# A minibinder along the edge of a Roadblock/LC7 domain

The target was a Roadblock/LC7 domain-containing protein from Rhodocyclales, and the binder a 69-residue miniprotein. All structures and effects on binding described here were computed, not measured.

Target sequence: MTSNDRPSFLAPSPAGAYFAVAENADNRLRRFLRALLACPRSPALSESSLRQLSGFDDPRDADSFLKQLEELGWIQYLEREAVAPDVPLENLTDLVVRVFSGRGKCLLADAQGFSVACRGFAHEVAEELAALSADLATLHERHQGALNRNLNLSGSAWALANAAGHSQIGFWPLYIGEQRFVLVIQGVPLFNRPQLVELVWALFQRYGSPAPTLER

Starting design: SDSDLYVRLADKAFDELAERNKSGSPDLIVIIDTEDYVIVVFVDEDGGYIAFVYDRDGNLVETVEYDAR

Backbone model:
């Protein structure tokens, strides 16, 4: 039997955190997840906080919206308040390494094509991949208008494979505030890890919009 | 460099995709370098795809489609 008197705290799931940043496109689902990521502390779930975060005036609409997020697997409920990671940008490598690479190679590139965090790639390779990540993302953005002929745009991930597919490198853009980062991973990414939420949440604290003010 | 080639051929592949009036946006874009060819593959969320095969001079030599049913 679950006690209804204990507060639950809202946080994105790993999938929800990725959905929030994988595209620059705006919609109500993405806005809600980004509002959670803008908060420095996971908000307690209440009728008031849910209405304020979701933008619905009617509590029934807000509840239905939250159930939609649950069904998509993009929200999770915490038993205790979580606090956003307070990590200098140069220390983000530890979060990336723990979640995405295992024994693989990874880097985080900025929009100018410079590596911000890197593990496993030789320096020259990291510089080349960071530059390529910026070129591919820029190319994709130039073509979004042509592909967006009244169509919904999905994510903008890329993969590079050599002959016979023995080496695969994935490029996963993260749109946070006015910034674009690209997460570059050699091997299979594991986006179902809590550390993806931590990375995205840390980036949002630094580069995202201010947190909404929540009435108690 | 090979990076410049990949970007140029992906650019051409986007133009080719647009001319064919394909609906939807790709979920994943794959570049495969096979030495003789560079293949640009647009994969939708259902696992269907369209692949444009270029020689290294930039000529489109083959198009392959797979509709995941």
């Amino acid at each position: 039997m679950t006690s209804n008197d204990r507060p639950s705290f809202l946080a994105p799931s790993p999938a929800g955190a990725y959905f929030a940043v994988a595209e620059n496109a705006d919609n109500r689902l993405r806005r809600f997840l980004r509002a959670l990521l803008a908060c420095p502390r996971s908000p307690a779930l209440s009728e008031s906080s849910l209405r304020q975060l979701s933008g619905f005036d009617d509590p029934r609409d807000a509840d239905s919206f939250l159930k939609q997020l649950e069904e998509l697997g993009w929200i999770q409920y915490l038993e205790r308040e979580a606090v956003a990671p307070d990590v200098p940008l140069e220390n983000l490598t530890d979060l990336v390494v723990r979640v995405f690479s295992g024994r693989g190679k990874c880097l985080l590139a900025d929009a100018q094509g410079f590596s911000v965090a890197c593990r496993g790639f030789a320096h020259e390779v990291a510089e080349e991949l960071a530059a390529l990540s910026a070129d591919l993302a820029t190319l994709h953005e130039r073509h979004q208008g042509a592909l967006n002929r009244n169509l919904n745009l999905s994510g903008s991930a890329w993969a590079l494979a050599n002959a016979a597919g023995h080496s695969q490198i994935g490029f996963w853009p993260l749109y946070i505030g006015e910034q674009r980062f690209v997460l570059v991973i050699q091997g299979v990414p594991l986006f179902n890890r809590p550390q993806l939420v931590e990375l995205v949440w840390a980036l949002f604290q630094r580069y995202g919009s201010p947190a909404p003010t929540l009435e108690r | 460099s090979d990076s410049d080639l990949y970007v140029r051929l992906a650019d051409k592949a986007f133009d080719e995709l647009a001319e064919r009036n394909k609906s939807g946006s790709p979920d994943l874009i794959v570049i495969i370098d096979t030495e003789d060819y560079v293949i640009v593959v647009f994969v939708d969320e259902d696992g269907g795809y369209i692949a444009f095969v270029y020689d290294r001079d930039g000529n489109l030599v083959e198009t392959v489609e797979y509709d995941a049913r």

The binder's first strand lay along the target's Ala157–Ala163 segment, with Ile29, Ile31 and Asp33 making backbone hydrogen bonds to it. Its first helix covered the neighbouring surface: Tyr6 rested on the target's Leu160, Ala10 on Trp158, and Phe14 among Leu139, His140, His143 and Trp158. The binder's Asp11 formed a salt bridge with Arg142 and a hydrogen bond with His143. Between helix and strand, a binder loop passed the target's loop around Leu153.

## The helix and the paired strand

For L17V+L28Q, predicted binding was much lower than for the starting design. The binder's helix residue Leu17 had leaned on the target's Leu147, which the shorter valine only grazed. On the strand, Leu28 had covered Ala157 and Trp158, whereas the polar glutamine made only glancing contact. The binder's Ser25 also left Leu153. Both mutations thinned the nonpolar contact, so either could have been responsible.

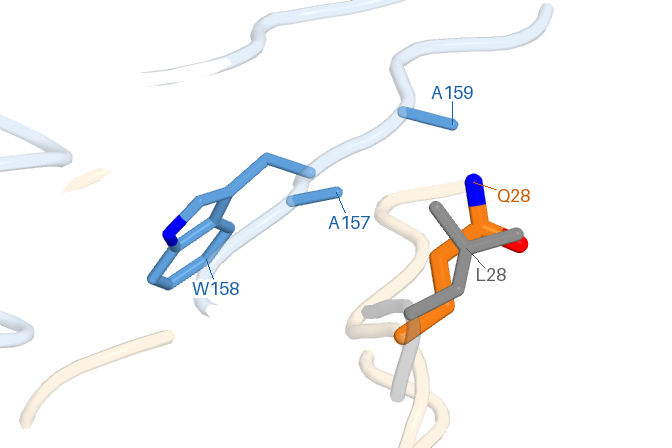
L28Q beside the target's Ala157, Trp158 and Ala159, with the old side chain gray, the new one orange and target residues blue. Throughout, dashed lines are the polar contacts of just the one model drawn; only those that persist from model to model count as bonds in the text.

F14Y+V30L came out as probably far looser than the running best, still the starting design. The mutant could not be placed reliably on the target. Tyrosine added a hydroxyl to the enclosed Phe14 ring, and leucine enlarged a strand residue lying against the target's Ala159. Crowding at either site is plausible.

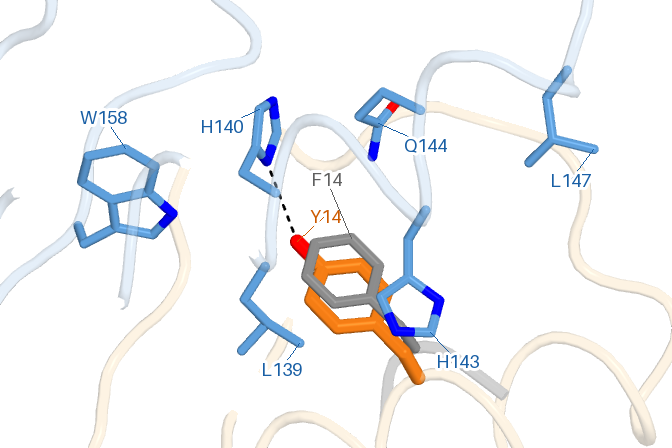
F14Y among the target's Leu139, His140, His143, Gln144, Leu147 and Trp158.

With the running best as the baseline, I29V+D33P left expected affinity about level, and was not kept. Val29 preserved isoleucine's backbone bonds to the target's Ala157 and Ala159 and its contact with Trp158. Proline, which has no backbone NH, lost Asp33's bonds to Ala161 and Ala163 but settled against Leu160. The binder's Phe14 also slipped from His140. This end of the strand pairing seemed able to give way, perhaps compensated by the new packing.

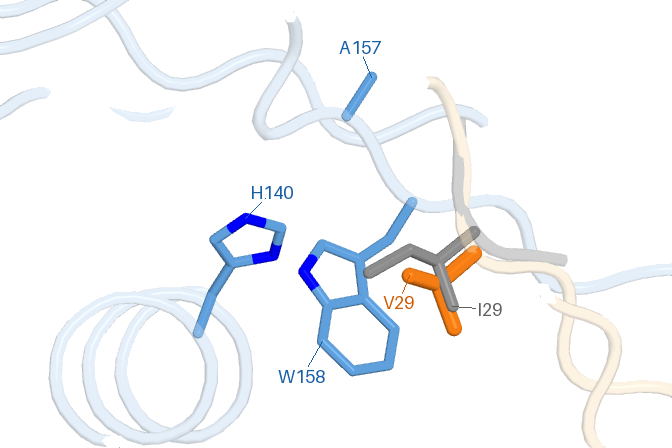
I29V near the target's His140, Ala157 and Trp158.

## The loop between helix and strand

For S23L+P26I, predicted binding was higher, and this mutant became the running best. Leu23, like the serine before it, only brushed the target's Leu151. Pro26 had merely skimmed the target, but Ile26 made backbone hydrogen bonds with Asn152 and Gly155 and lay against Leu153, which the binder's Ser25 released. Replacing proline frees a backbone NH and lets a loop take new shapes. That makes position 26 the likelier source of the gain, although neither mutation was tested alone.

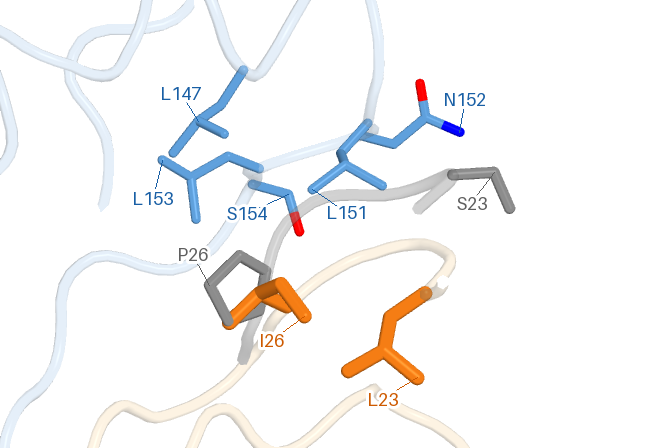
P26I and S23L with the target's Leu147, Leu151, Asn152, Leu153 and Ser154.

D15I+S25Y was probably indistinguishable from the running best, which stayed in place. On the helix, Ile15 remained as marginal to the target's His143 as aspartate had been. In the loop, Ser25 had grazed Asn152, while Tyr25 rested on Ser154. The binder's Ala18 also reached Leu151, and the backbone of Leu23 bonded to Asn152. These additions at the rim brought no predicted benefit.

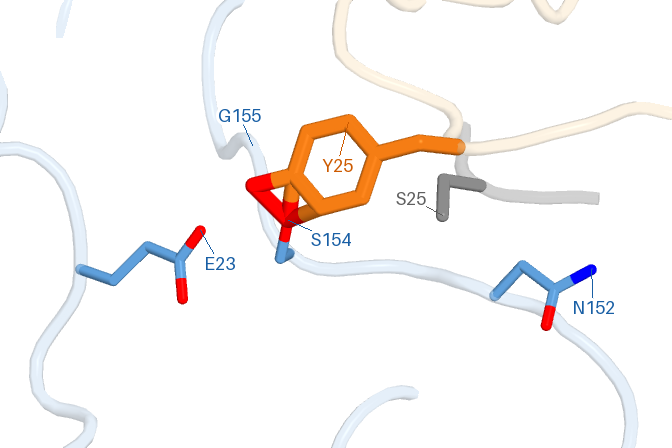
S25Y beside the target's Glu23, Asn152, Ser154 and Gly155.

## The helix face over Leu139 and His143

Against the running best, F14V+T34Y sharply lowered computed affinity. The binder's Phe14 had spanned the target's Leu139, His140, His143, Leu153 and Trp158, but valine reached only His143 and Leu147. Just past the strand, Tyr34 touched Ala163 as threonine had. New hydrogen bonds from the binder's Ile26 and Asp27 to Ser154 did not make up the difference, which probably came from leaving the pocket underfilled.

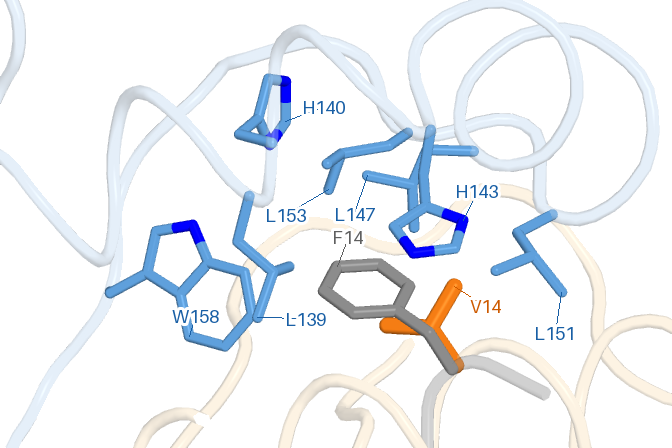
F14V among the target's Leu139, His140, His143, Leu147, Leu151, Leu153 and Trp158.

For F14N+D27S, predicted binding was much lower, with no dependable bound arrangement. Asp27, at the start of the binder's strand, had only skirted the target's Gly155, Ser156 and Ala157. Phe14 had far more to lose, and a small polar amide is a poor substitute for a ring among leucines and aromatics, so F14N is the stronger suspect.

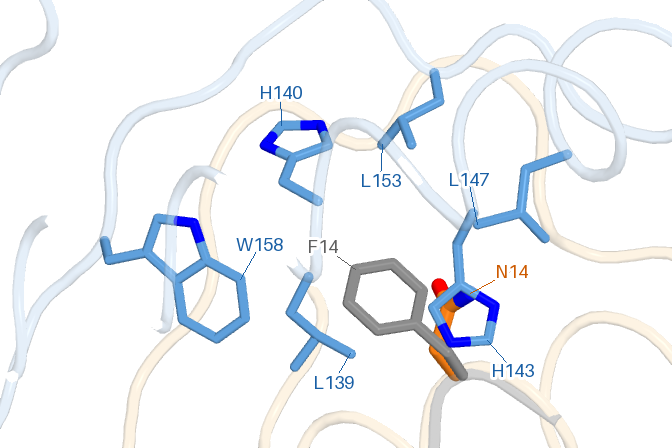
F14N overlaid on the earlier design's pose, with the target's Leu139, His140, His143, Leu147, Leu153 and Trp158.

D11E+F14W was probably far looser than the running best. The longer Glu11 kept aspartate's contact with the target's Leu139 and salt bridge to Arg142, but lost the hydrogen bond to His143. Trp14 retained phenylalanine's neighbours and added Leu151, while the binder's Ile26 gained bonds to Ser154. The missing His143 bond or strain from the larger ring might have mattered, but the contacts do not readily explain so large a drop.

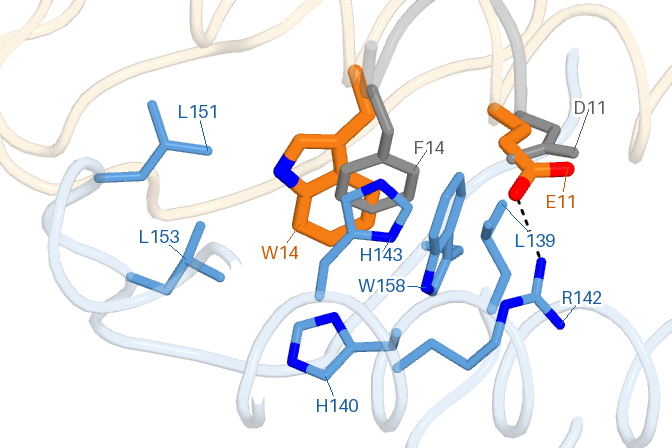
F14W and D11E with the target's Leu139, His140, Arg142, His143, Leu151, Leu153 and Trp158.

## The ends of the helix and strand

Relative to the running best, S3D+D27T raised expected affinity, and both mutations were carried forward alongside S23L+P26I. At the start of the helix, Asp3 kept serine's contact with the target's Leu132 but brought a negative charge close to Glu128, which would normally be unfavorable. Thr27, like aspartate, made only faint contact.

The clearer changes lay in the binder's loop, where Asn21 bonded to the backbone of the target's Leu151, the backbone of Gly24 to Asn152, and Ser25 to Ser154. Threonine may have helped the adjacent loop settle, or aspartate may have steadied the helix's first turn. Their contributions could not be separated.

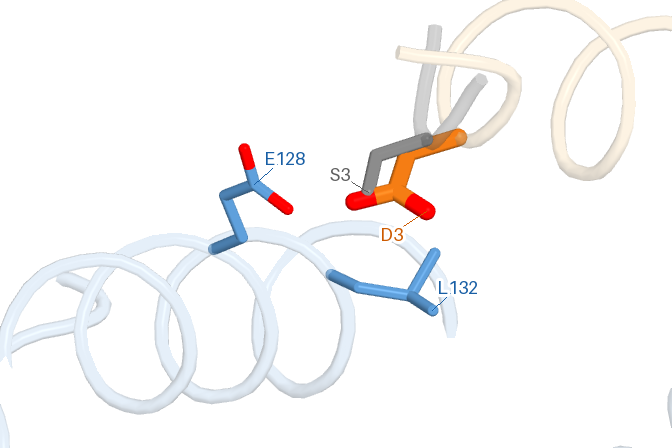
S3D beside the target's Glu128 and Leu132.

For I26M+D33H, predicted binding fell steeply. By now the binder's Ile26 lay on the target's Leu153 and bonded through its backbone to Asn152 and Ser154; methionine only brushed Ser154. The binder's Phe14 also lost His140 and Leu153, and Asn21 its bond to Leu151. His33, by contrast, kept aspartate's backbone pairing and added contact with Leu160 and Asn162. The damage thus centred on the loop, suggesting that branched isoleucine held a shape that flexible methionine did not.

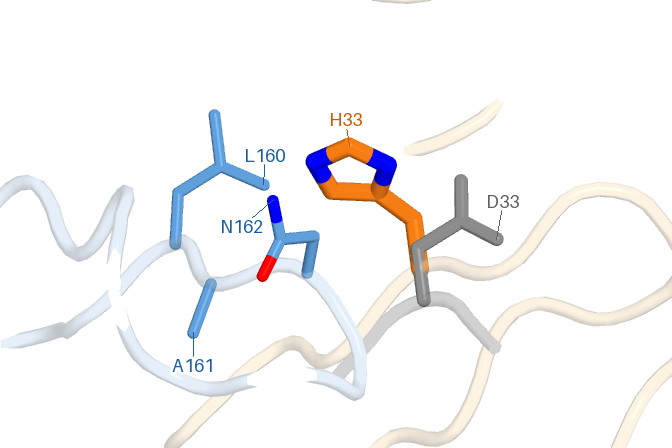
D33H with the target's Leu160, Ala161 and Asn162.

D11N+I29Y was probably much looser than the running best, and yielded no trustworthy complex. Asparagine removed the charge behind Asp11's salt bridge to the target's Arg142. Tyrosine put a large ring where Ile29 had fitted against Trp158. The earlier tolerance of valine there is consistent with a site suited to compact side chains, but the lost charge could equally explain the result.

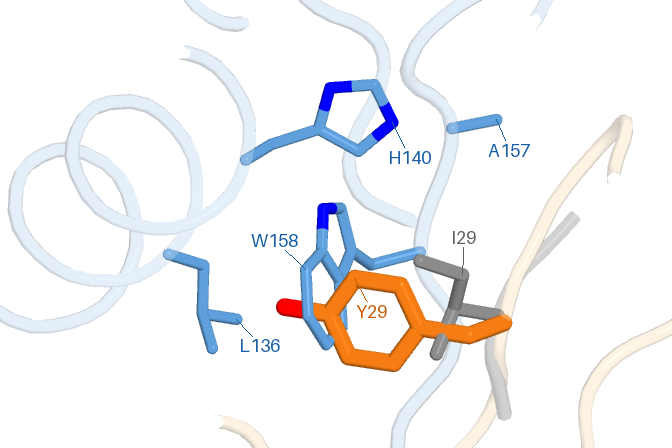
I29Y overlaid on the earlier design's pose, with the target's Leu136, His140, Ala157 and Trp158.

## Along the helix

Compared with the running best, S1N+F14G greatly reduced computed affinity, leaving the binder's position uncertain. The terminal Ser1 had scarcely met the target's Glu128, whereas Phe14 now reached Leu151 as well as its earlier partners. Glycine removes that whole side chain and tends to destabilize helices, making it the more likely cause.

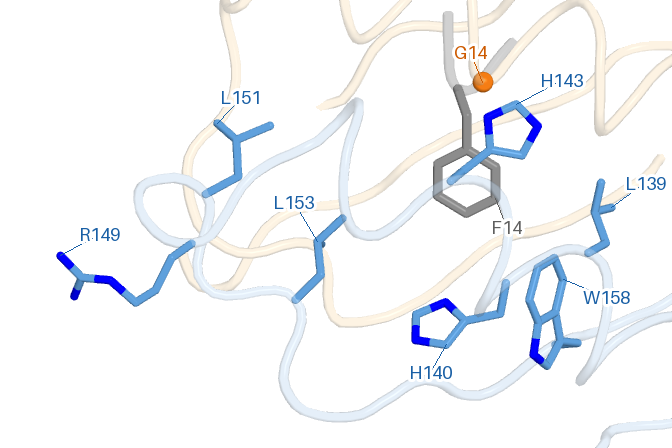
F14G among the target's Leu139, His140, His143, Arg149, Leu151, Leu153 and Trp158.

For Y6V+D15E, predicted binding was far lower, and no credible pose emerged. The binder's Tyr6 had covered the target's Leu160, which a short valine might not reach. In this running best, Asp15 formed a salt bridge with Arg149, and glutamate kept the charge while lengthening the side chain. Since position 15 had accepted isoleucine earlier, Y6V looks more suspect, though that comparison predates the salt bridge.

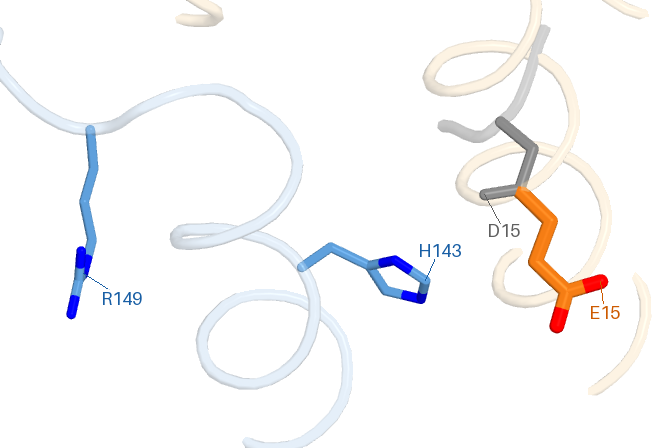
D15E near the target's His143 and Arg149.

## The surface around Trp158

F14Y+D33F was probably looser than the running best, though by a smaller margin. Tyr14 hydrogen-bonded to the target's His140 but lost phenylalanine's contacts with Leu151 and Trp158. Phe33 kept the backbone pairing and lay across Leu160, Ala161 and Asn162. The binder's Ile26 and Thr27 gained bonds to Ser156 and Ala157, but Ala10 left Trp158, and Asn21 and Gly24 lost their bonds to the target's loop. The hydroxyl may have shifted the helix. Both the background and the accompanying mutation differed from the earlier F14Y mutant, so either could explain the milder result.

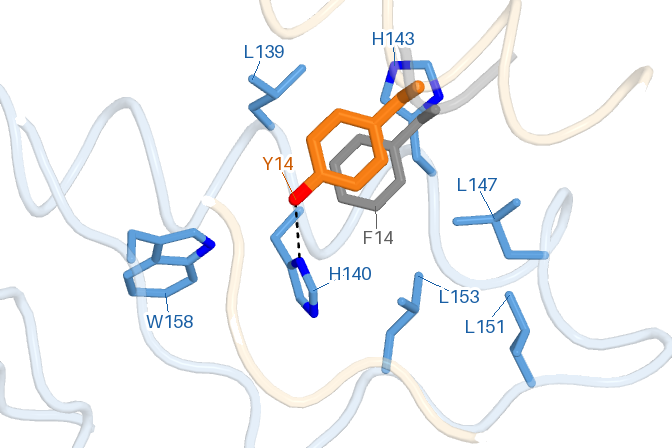
F14Y with the target's Leu139, His140, His143, Leu147, Leu151, Leu153 and Trp158.

Taking the running best as the baseline, L28P+I31M cut expected affinity severely, with no convincing placement on the target. Both mutations fell in the binder's paired strand. Leu28 had covered the target's Ala157 and Trp158, and proline tends to distort strands. Ile31 had lain against Trp158 and Leu160 while bonding to Ala159 and Ala161, and methionine lacks its strand-favoring branch. Either could have upset the pairing.

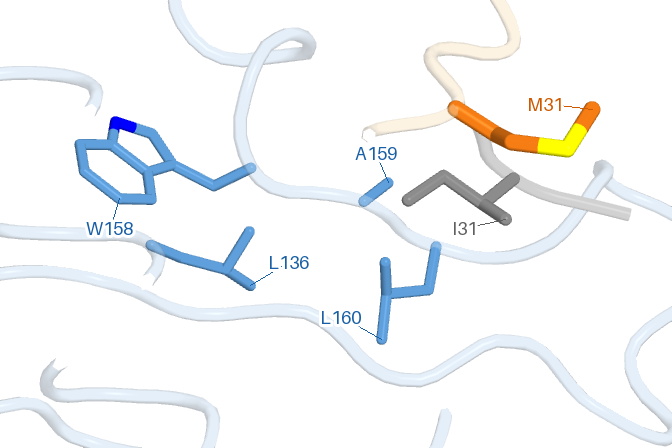
I31M beside the target's Leu136, Trp158, Ala159 and Leu160.

For F14G+L28S, predicted binding was much lower, and the complex could not be modelled with confidence. The binder's Phe14 and Leu28 had both touched the target's Trp158, one from the helix and one from the strand. Glycine and serine presumably stripped away much of that nonpolar cover.

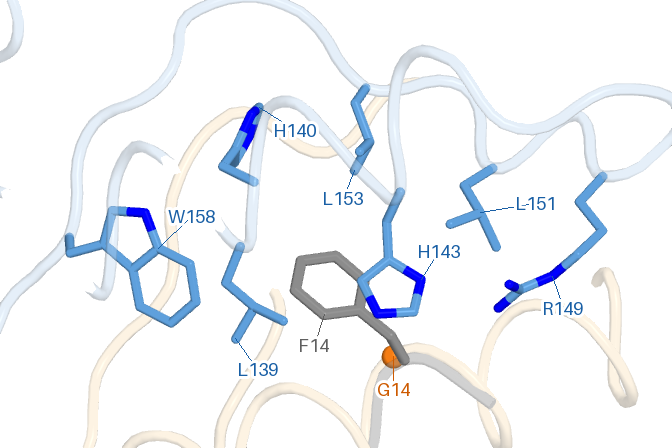
F14G overlaid on the earlier design's pose, with the target's Leu139, His140, His143, Arg149, Leu151, Leu153 and Trp158.

## The whole interface

The best design overall carried S3D+S23L+P26I+D27T. It had a confidently modelled interface and was predicted to bind far better than the starting design.

Final design: SDDDLYVRLADKAFDELAERNKLGSITLIVIIDTEDYVIVVFVDEDGGYIAFVYDRDGNLVETVEYDAR

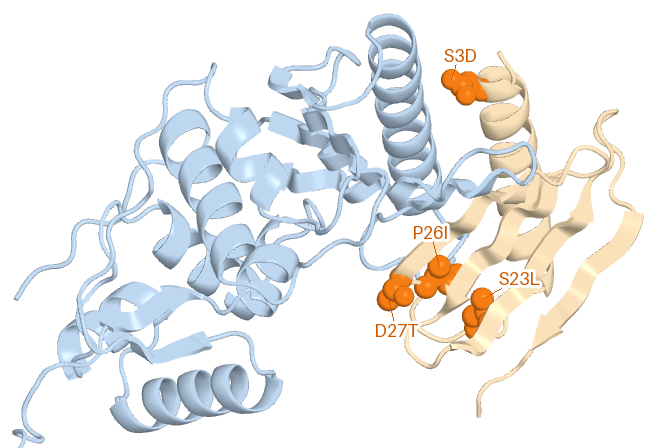
The final complex, with the target pale blue, the binder pale orange and side chains that differ from the start as orange spheres.

Because mutations came in pairs, the preferences at single positions are inferences. The predictions favor phenylalanine at binder position 14, filling the pocket lined by the target's Leu139, His140, His143, Leu151, Leu153 and Trp158. Every mutant with a smaller, more polar or larger residue there scored worse. Along the same helix, they favor Tyr6 over Leu160, and Asp11, whose charge and length suited both Arg142 and His143.

On the strand, they favor backbone pairing with the target's Ala157–Ala161, supported by nonpolar side chains: leucine at 28, isoleucine or valine at 29, valine at 30 and isoleucine at 31. In the loop, they favor Ile26 against Leu153, with hydrogen bonds to Leu151, Asn152 and Ser154. Positions 15, 25 and 33 each tolerated a substitution in at least one background.

The changes to avoid, on these predictions, are replacing Phe14, altering Asp11, putting a polar residue or proline at 28, crowding the middle of the strand, and using proline or methionine at 26. Extra contacts at the rim are not expected to pay for a disturbed centre.